# Side-chain changes in a minibinder for a staphylococcal LysR regulator

The target is a LysR family HTH-type transcriptional regulator from Staphylococcus.

Target sequence: MKIIQLEYFLAIVKYNSFTKAAQFLHISQPSLTATIKKMEADLGYDLFTRSTKDIKITEKGIQFYRYASELVSTISIHDGKNV

Starting binder sequence: SRRLVRMMYTFSVNFLDNFEYDTMYSISQSPDLSDEEKKRQKKELKKFIKERKEYLFEIMMEDMAAD

A model of the two together, with the target as the first chain:
């Protein structure tokens, strides 16, 4: 599992939309979806419910979010010091 | 689930250790920093990583107790 996959996950949570997250990330929605599906396969848990219009984070997604947000914020804070 | 919590905690600690090592190396190799500034930045990095690990440990303990 790579940090870029965590950033993709967090963007979906932020915008509550695969489409809006893909636009923010400058990638296609199918690429974003495939990345999330691979993460879920590797974890053995679904992070989101699979509705085309109603996306919801699962309880496992909430547990995953706590770690993902901490790791990504660590990089962001350190990079901000390099201005 | 305890399985997910263990996977993410272990991954997170390993990630932070690798990040600290790589950043320590980058600080040591910087041509623009004095020895005094290298020492100060390494100290700040150790504190920053320690605080991150402490918070992750608290999350892990909470999640394990809830399961």
């Amino acid at each position: 599992m790579k940090i870029i996959q965590l950033e993709y996950f967090l963007a979906i949570v932020k915008y509550n939309s695969f489409t809006k997250a893909a636009q923010f990330l400058h990638i296609s929605q199918p690429s974003l979806t495939a990345t999330i599906k691979k993460m879920e396969a590797d974890l053995g848990y679904d992070l989101f419910t699979r509705s085309t219009k109603d996306i919801k984070i699962t309880e496992k997604g909430i547990q995953f979010y706590r770690y993902a947000s901490e790791l990504v914020s660590t990089i962001s804070i350190h990079d901000g010091k390099n201005v | 689930s305890r399985r997910l919590v263990r996977m993410m905690y272990t991954f997170s600690v390993n990630f932070l250790d690798n990040f600290e090592y790589d950043t320590m190396y980058s600080i040591s190799q910087s041509p623009d920093l004095s020895d005094e500034e290298k020492k100060r930045q390494k100290k700040e990095l150790k504190k920053f990583i320690k605080e991150r690990k402490e918070y992750l440990f608290e999350i892990m303990m909470e999640d394990m107790a809830a399961d």

All structures here are computed models, and the outcomes drawn from them are predictions rather than measurements.

## Trial 1: Tyrosine for Phe19, methionine for Ile59

With tyrosine in place of Phe19 in its first helix and methionine in place of Ile59 in its second, the binder ranks better than the starting design. Tyr19 gives up contact with the target's Thr74 but stays against Ile75 and His78, adding hydrogen bonds to His78 and Asp79. Met59 keeps the target's Arg66 and Tyr67 as neighbors and also reaches Glu70.

Either change could account for the gain, which comes despite a lost salt bridge between binder Glu62 and target Arg66. Both enter the parent sequence, the best design so far, on which the next trial builds.

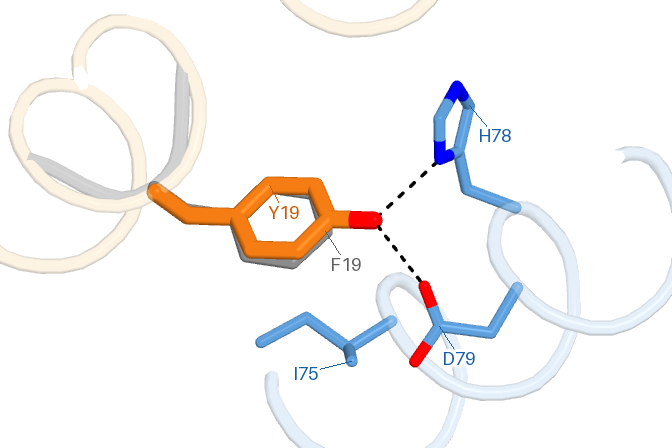
Tyrosine (orange) in place of Phe19 (gray, overlaid from the earlier binder), with target Ile75, His78 and Asp79 in blue. These views use one predicted model apiece and draw its polar contacts as dashes; a bond that most other predictions lack is treated as absent in the text.

## Trial 2: Arginine for Tyr55

Arginine in place of Tyr55, in the binder's second helix, ranks better than the parent sequence. The tyrosine merely rests against the target's Glu70, whereas arginine forms a salt bridge with it, probably a better match for an acidic side chain. Binder Arg52 also regains a hydrogen bond to target Ser73. The change is carried forward.

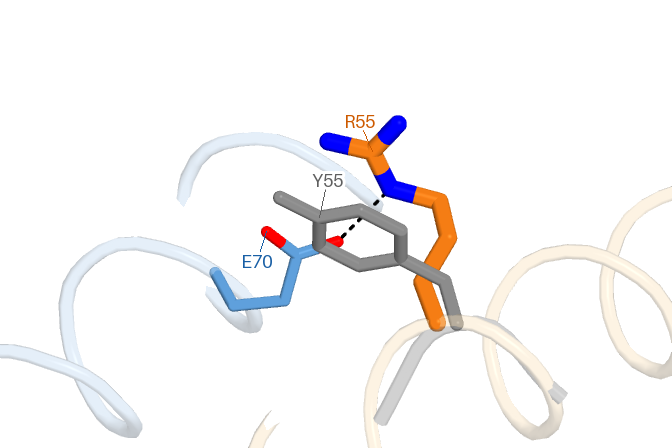
Arginine in place of Tyr55, beside target Glu70.

## Trial 3: Asparagine for Met8

Asparagine in place of Met8, in the binder's first helix, leaves the ranking about level. Methionine lies against the target's Tyr45, Lys60, Gln63, Phe64 and Tyr67. The smaller amide keeps the Tyr67 contact and hydrogen-bonds to Tyr45, while binder Leu4 picks up target Gln63. These gains may offset the lost packing. The parent sequence keeps Met8.

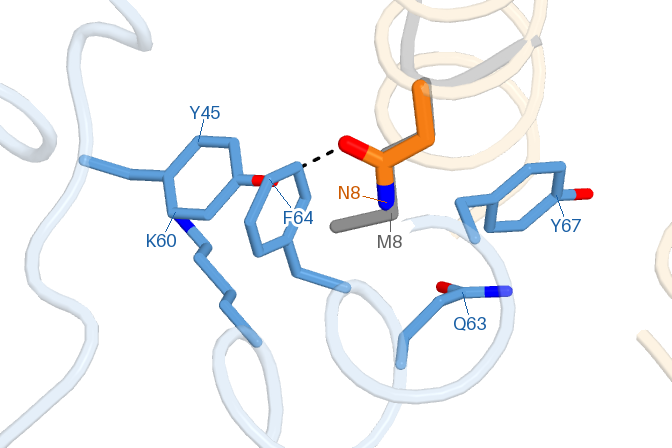
Asparagine in place of Met8, among target Tyr45, Lys60, Gln63, Phe64 and Tyr67.

## Trial 4: Phenylalanine for Met7

The binder ranks worse with phenylalanine in place of Met7. This first-helix methionine only grazes the target's Leu43, while the ring settles against both Leu43 and Met1. Nearby, the target's Tyr45, Lys60 and Gln63 lose contact with binder Met8 and meet binder Ser1 instead. The bulkier ring may reseat this end of the helix, though the contacts do not clearly explain the decline.

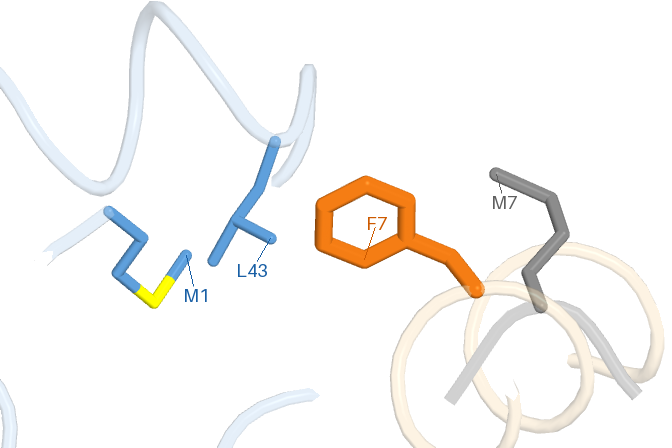
Phenylalanine in place of Met7, near target Met1 and Leu43.

## Trial 5: Leucine for Phe48

Leucine in place of Phe48, in the binder's second helix, ranks worse. Both side chains touch the target's Thr74, Ile77 and His78, but hydrogen bonds disappear between binder Tyr19 and target Asp79 and between binder Arg52 and target Thr74. The broad ring plausibly fills this site better and steadies the polar contacts around it.

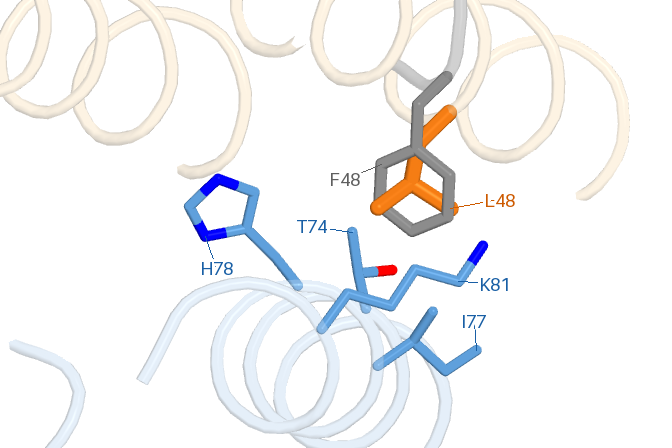
Leucine in place of Phe48, with target Thr74, Ile77, His78 and Lys81.

## Trial 6: Lysine for Ser12, histidine for Tyr19

A binder carrying lysine in place of Ser12 and histidine in place of Tyr19 ranks far worse. In the parent sequence, Ser12 sits against target Leu71, and Tyr19 hydrogen-bonds to target His78 and Asp79. The variant cannot be placed reliably, so its contacts are unknown. A charge beside leucine or a shorter ring at position 19 could each be costly.

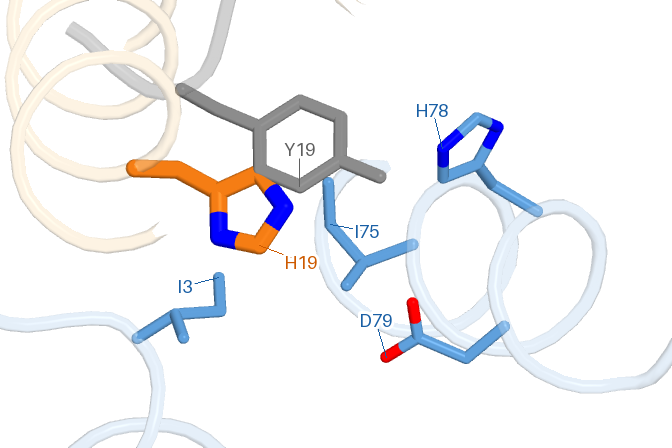
Histidine in place of Tyr19, with target Ile3, Ile75, His78 and Asp79.

## Trial 7: Histidine for Arg52

With histidine in place of Arg52, in the second helix, the binder ranks far worse. Histidine preserves the packing and hydrogen bond with target Thr74, but loses the salt bridge to Glu70 and the hydrogen bond to Ser73. Binder Leu16 also parts from Thr74. A shorter polar group may be costly to bury here without a charge pair to compensate.

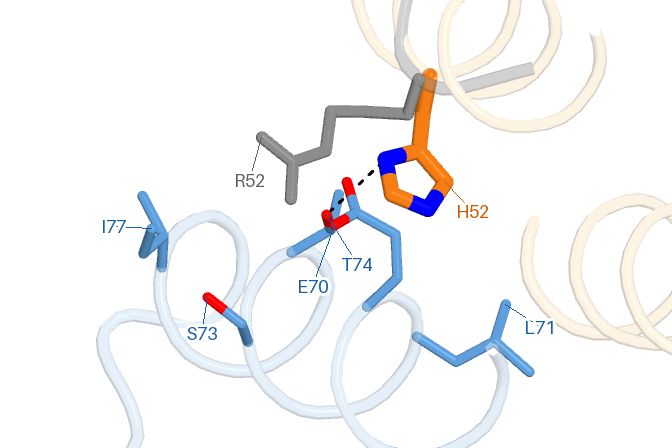
Histidine in place of Arg52, near target Glu70, Ser73 and Thr74.

## Trial 8: Asparagine for Met8, leucine for Met24

Combining asparagine in place of Met8 with leucine in place of Met24 makes little difference to the binder's rank. Asn8 again hydrogen-bonds to target Tyr45 and touches Tyr67. Position 24, farther along the first helix, makes no lasting target contact with either side chain, which fits the neutral result. Neither change is kept.

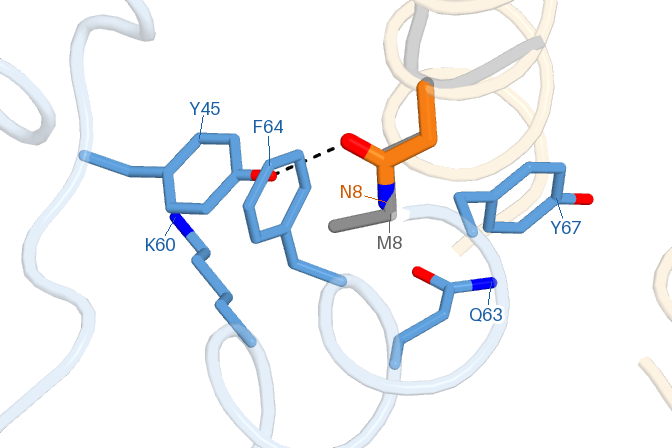
Asparagine in place of Met8, with target residues including Tyr45, Phe64 and Tyr67.

## Trial 9: Threonine for Phe48

Threonine in place of the binder's Phe48 ranks far worse. Where the ring covers the target's Thr74, Ile77 and His78, threonine only brushes Thr74. Binder Arg55 also comes close to the like charge of target Arg66. Taken with the milder loss for leucine, this suggests that position 48 depends on a large nonpolar surface.

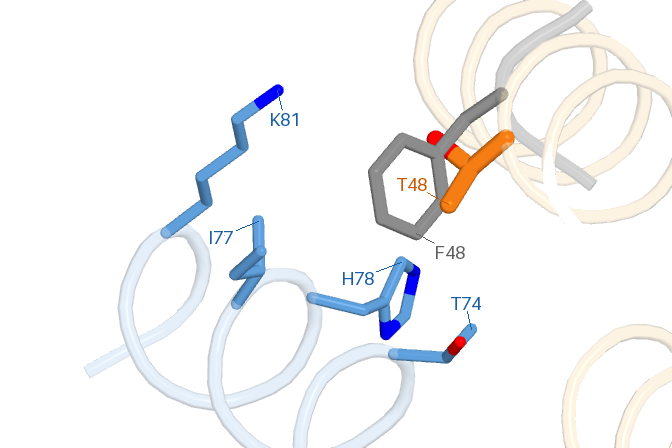
Threonine in place of Phe48, with target Thr74, Ile77, His78 and Lys81.

## Trial 10: Histidine for Thr23, glutamine for Met59

Given histidine in place of Thr23 and glutamine in place of Met59, the binder ranks worse. His23, in the first helix, rests against target His78, which threonine scarcely reaches. Gln59 still touches the target's Arg66 and Tyr67 and hydrogen-bonds to the Arg66 backbone, but loses Glu70. An amide may suit this site less well than methionine, although either change could be responsible.

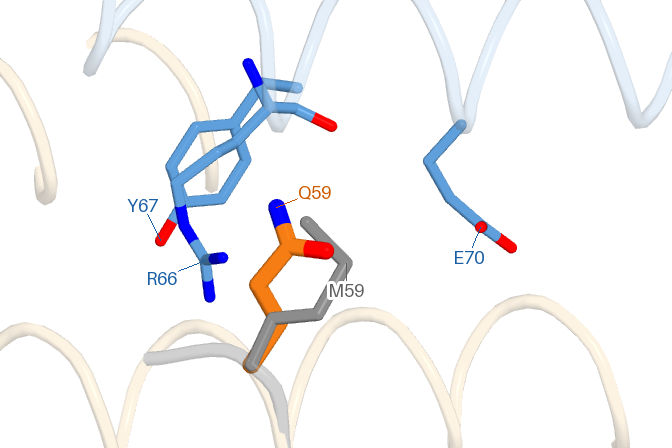
Glutamine in place of Met59, beside target Arg66, Tyr67 and Glu70.

## Trial 11: Asparagine for Met8, leucine for Phe48

Pairing asparagine in place of Met8 with leucine in place of Phe48 yields a binder that ranks worse. Asn8 trades much of methionine's packing for hydrogen bonds to target Tyr45 and Gln63, and Leu48 keeps the ring's partners. Since Asn8 alone is neutral and Leu48 alone ranks worse, the leucine is the likelier cause.

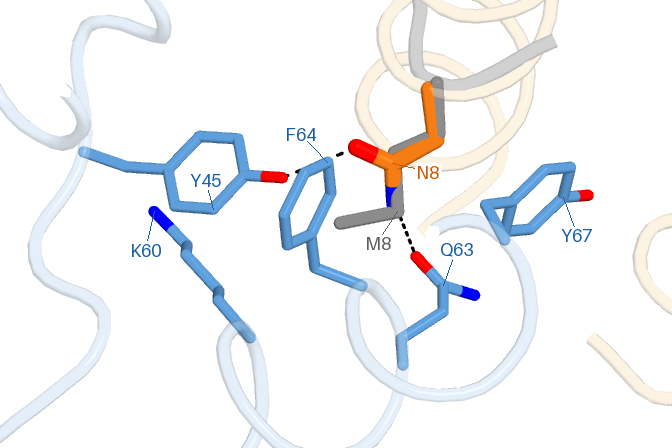
Asparagine in place of Met8, with target residues including Tyr45, Gln63 and Tyr67.

## Trial 12: Isoleucine for Tyr19

The binder ranks far worse with isoleucine in place of Tyr19. Isoleucine still touches target His78, but loses the packing against Ile75 and the hydrogen bonds to His78 and Asp79. Tyrosine seems to suit this mixed surface because it offers a ring to the nonpolar part and a hydroxyl to the polar edge. Isoleucine has neither.

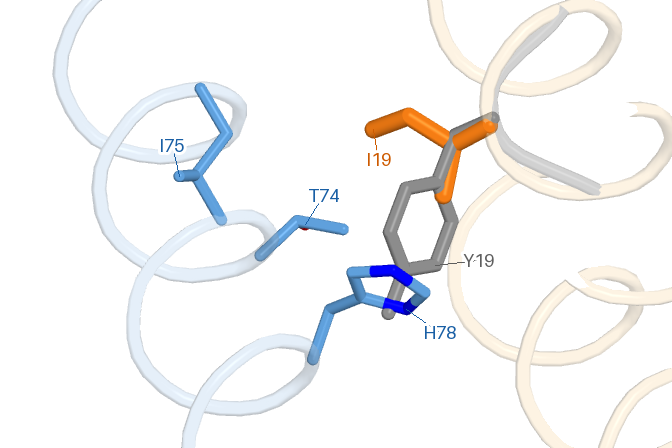
Isoleucine in place of Tyr19, with the earlier binder overlaid, near target Thr74, Ile75 and His78.

## Trial 13: Glutamate for Gln41, leucine for Arg52

With glutamate in place of Gln41 and leucine in place of Arg52, both in the second helix, the binder ranks about the same. Position 41 loses its faint contact with target Asn82. Leu52 lies against target Thr74 with none of arginine's polar bonds, so the salt bridge from this position to Glu70 appears dispensable here. Leucine may be easier to bury than histidine, though a contribution from Glu41 cannot be excluded. The parent sequence is unchanged.

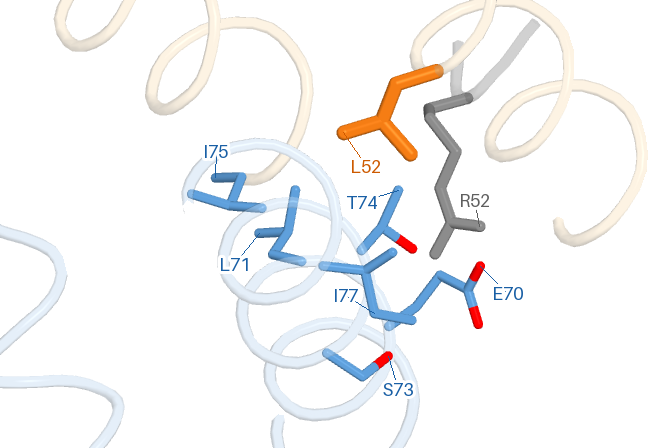
Leucine in place of Arg52, near target Glu70, Leu71, Ser73 and Thr74.

## Trial 14: Tyrosine for Phe15, serine for Met59

Tyrosine in place of Phe15, together with serine in place of Met59, makes the binder rank far worse. Phe15, in the first helix, nestles among the target's Lys2, Ile3, Leu6, Leu71 and Ile75, and tyrosine loses Lys2 and Leu6. Ser59 touches target Tyr67 and makes a backbone hydrogen bond with it, but no longer reaches Arg66 or Glu70. A hydroxyl in a largely nonpolar pocket and the reduced packing at position 59 may both contribute.

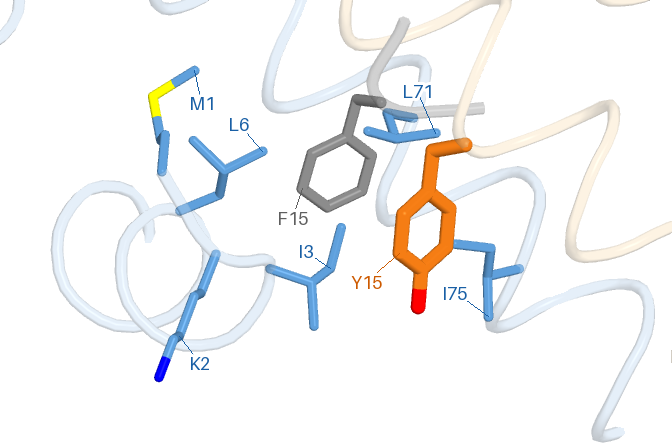
Tyrosine in place of Phe15, among target Lys2, Ile3, Leu6, Leu71 and Ile75.

## Trial 15: Asparagine for Arg52

Asparagine in place of the binder's Arg52 ranks far worse. Like histidine, it touches and hydrogen-bonds to target Thr74 while losing Glu70 and Ser73. Binder Leu16 and Phe48 also lose target Thr74 and Ile77, respectively. The site apparently accepts a hydrocarbon surface, from leucine or the stem of arginine, more readily than a short polar group.

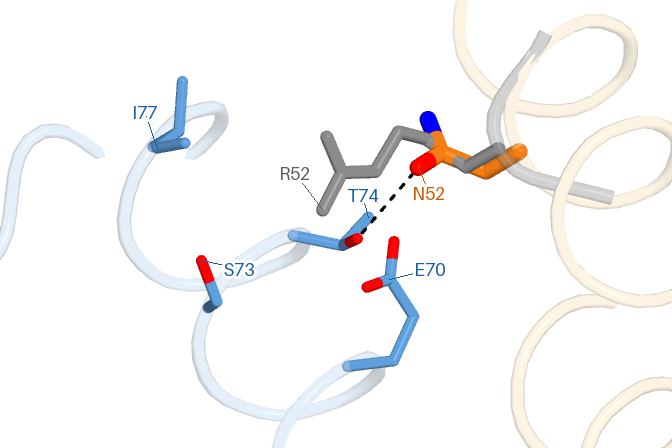
Asparagine in place of Arg52, with target Glu70, Ser73, Thr74 and Ile77.

## Trial 16: Leucine for Phe15 and Phe48

With leucine in place of both Phe15 and Phe48, the binder ranks far worse. Leu15 touches the target's Met1, Lys2 and Leu6 but loses Ile3, Leu71 and Ile75. Leu48 loses target Ile77, and binder Phe11 separates from target Phe64 and Leu71. The drop exceeds that for Leu48 alone, suggesting that the Phe15 ring matters for spanning its pocket.

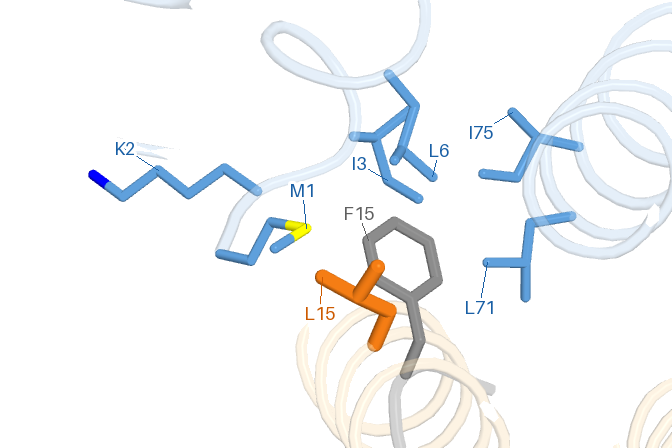
Leucine in place of Phe15, among target Met1, Lys2, Ile3, Leu6, Leu71 and Ile75.

## The final design

The best design comes from trial 2 and ranks far better than the start, with a confidently predicted interface. It carries tyrosine in place of Phe19, arginine in place of Tyr55 and methionine in place of Ile59.

Final binder sequence: SRRLVRMMYTFSVNFLDNYEYDTMYSISQSPDLSDEEKKRQKKELKKFIKERKERLFEMMMEDMAAD

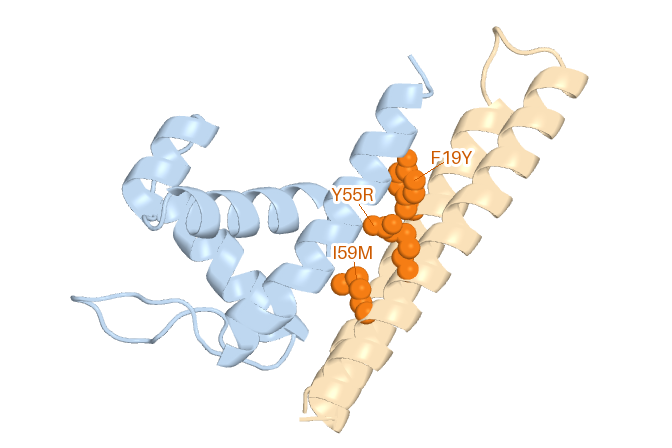
The final complex, with the target pale blue, the binder pale orange and the changed side chains as orange spheres.

## What this target wants from a binder

The predictions favor an aromatic core. Binder Phe15 spans the pocket around target Ile3, Leu6, Leu71 and Ile75, with binder Phe11 alongside. Phe48 covers target Thr74, Ile77 and His78, while Tyr19 combines packing with hydrogen bonds to target His78 and Asp79.

Beside that core, they favor arginine at binder position 55, paired with target Glu70. Position 52 suits arginine and appears to tolerate leucine. Methionine at 59 belongs to the best design, though its effect is never isolated, and position 8 accepts methionine or asparagine.

The changes to avoid, by these predictions, are smaller, nonaromatic side chains at binder positions 19, 48 and probably 15, shorter polar ones at 52, and phenylalanine at 7.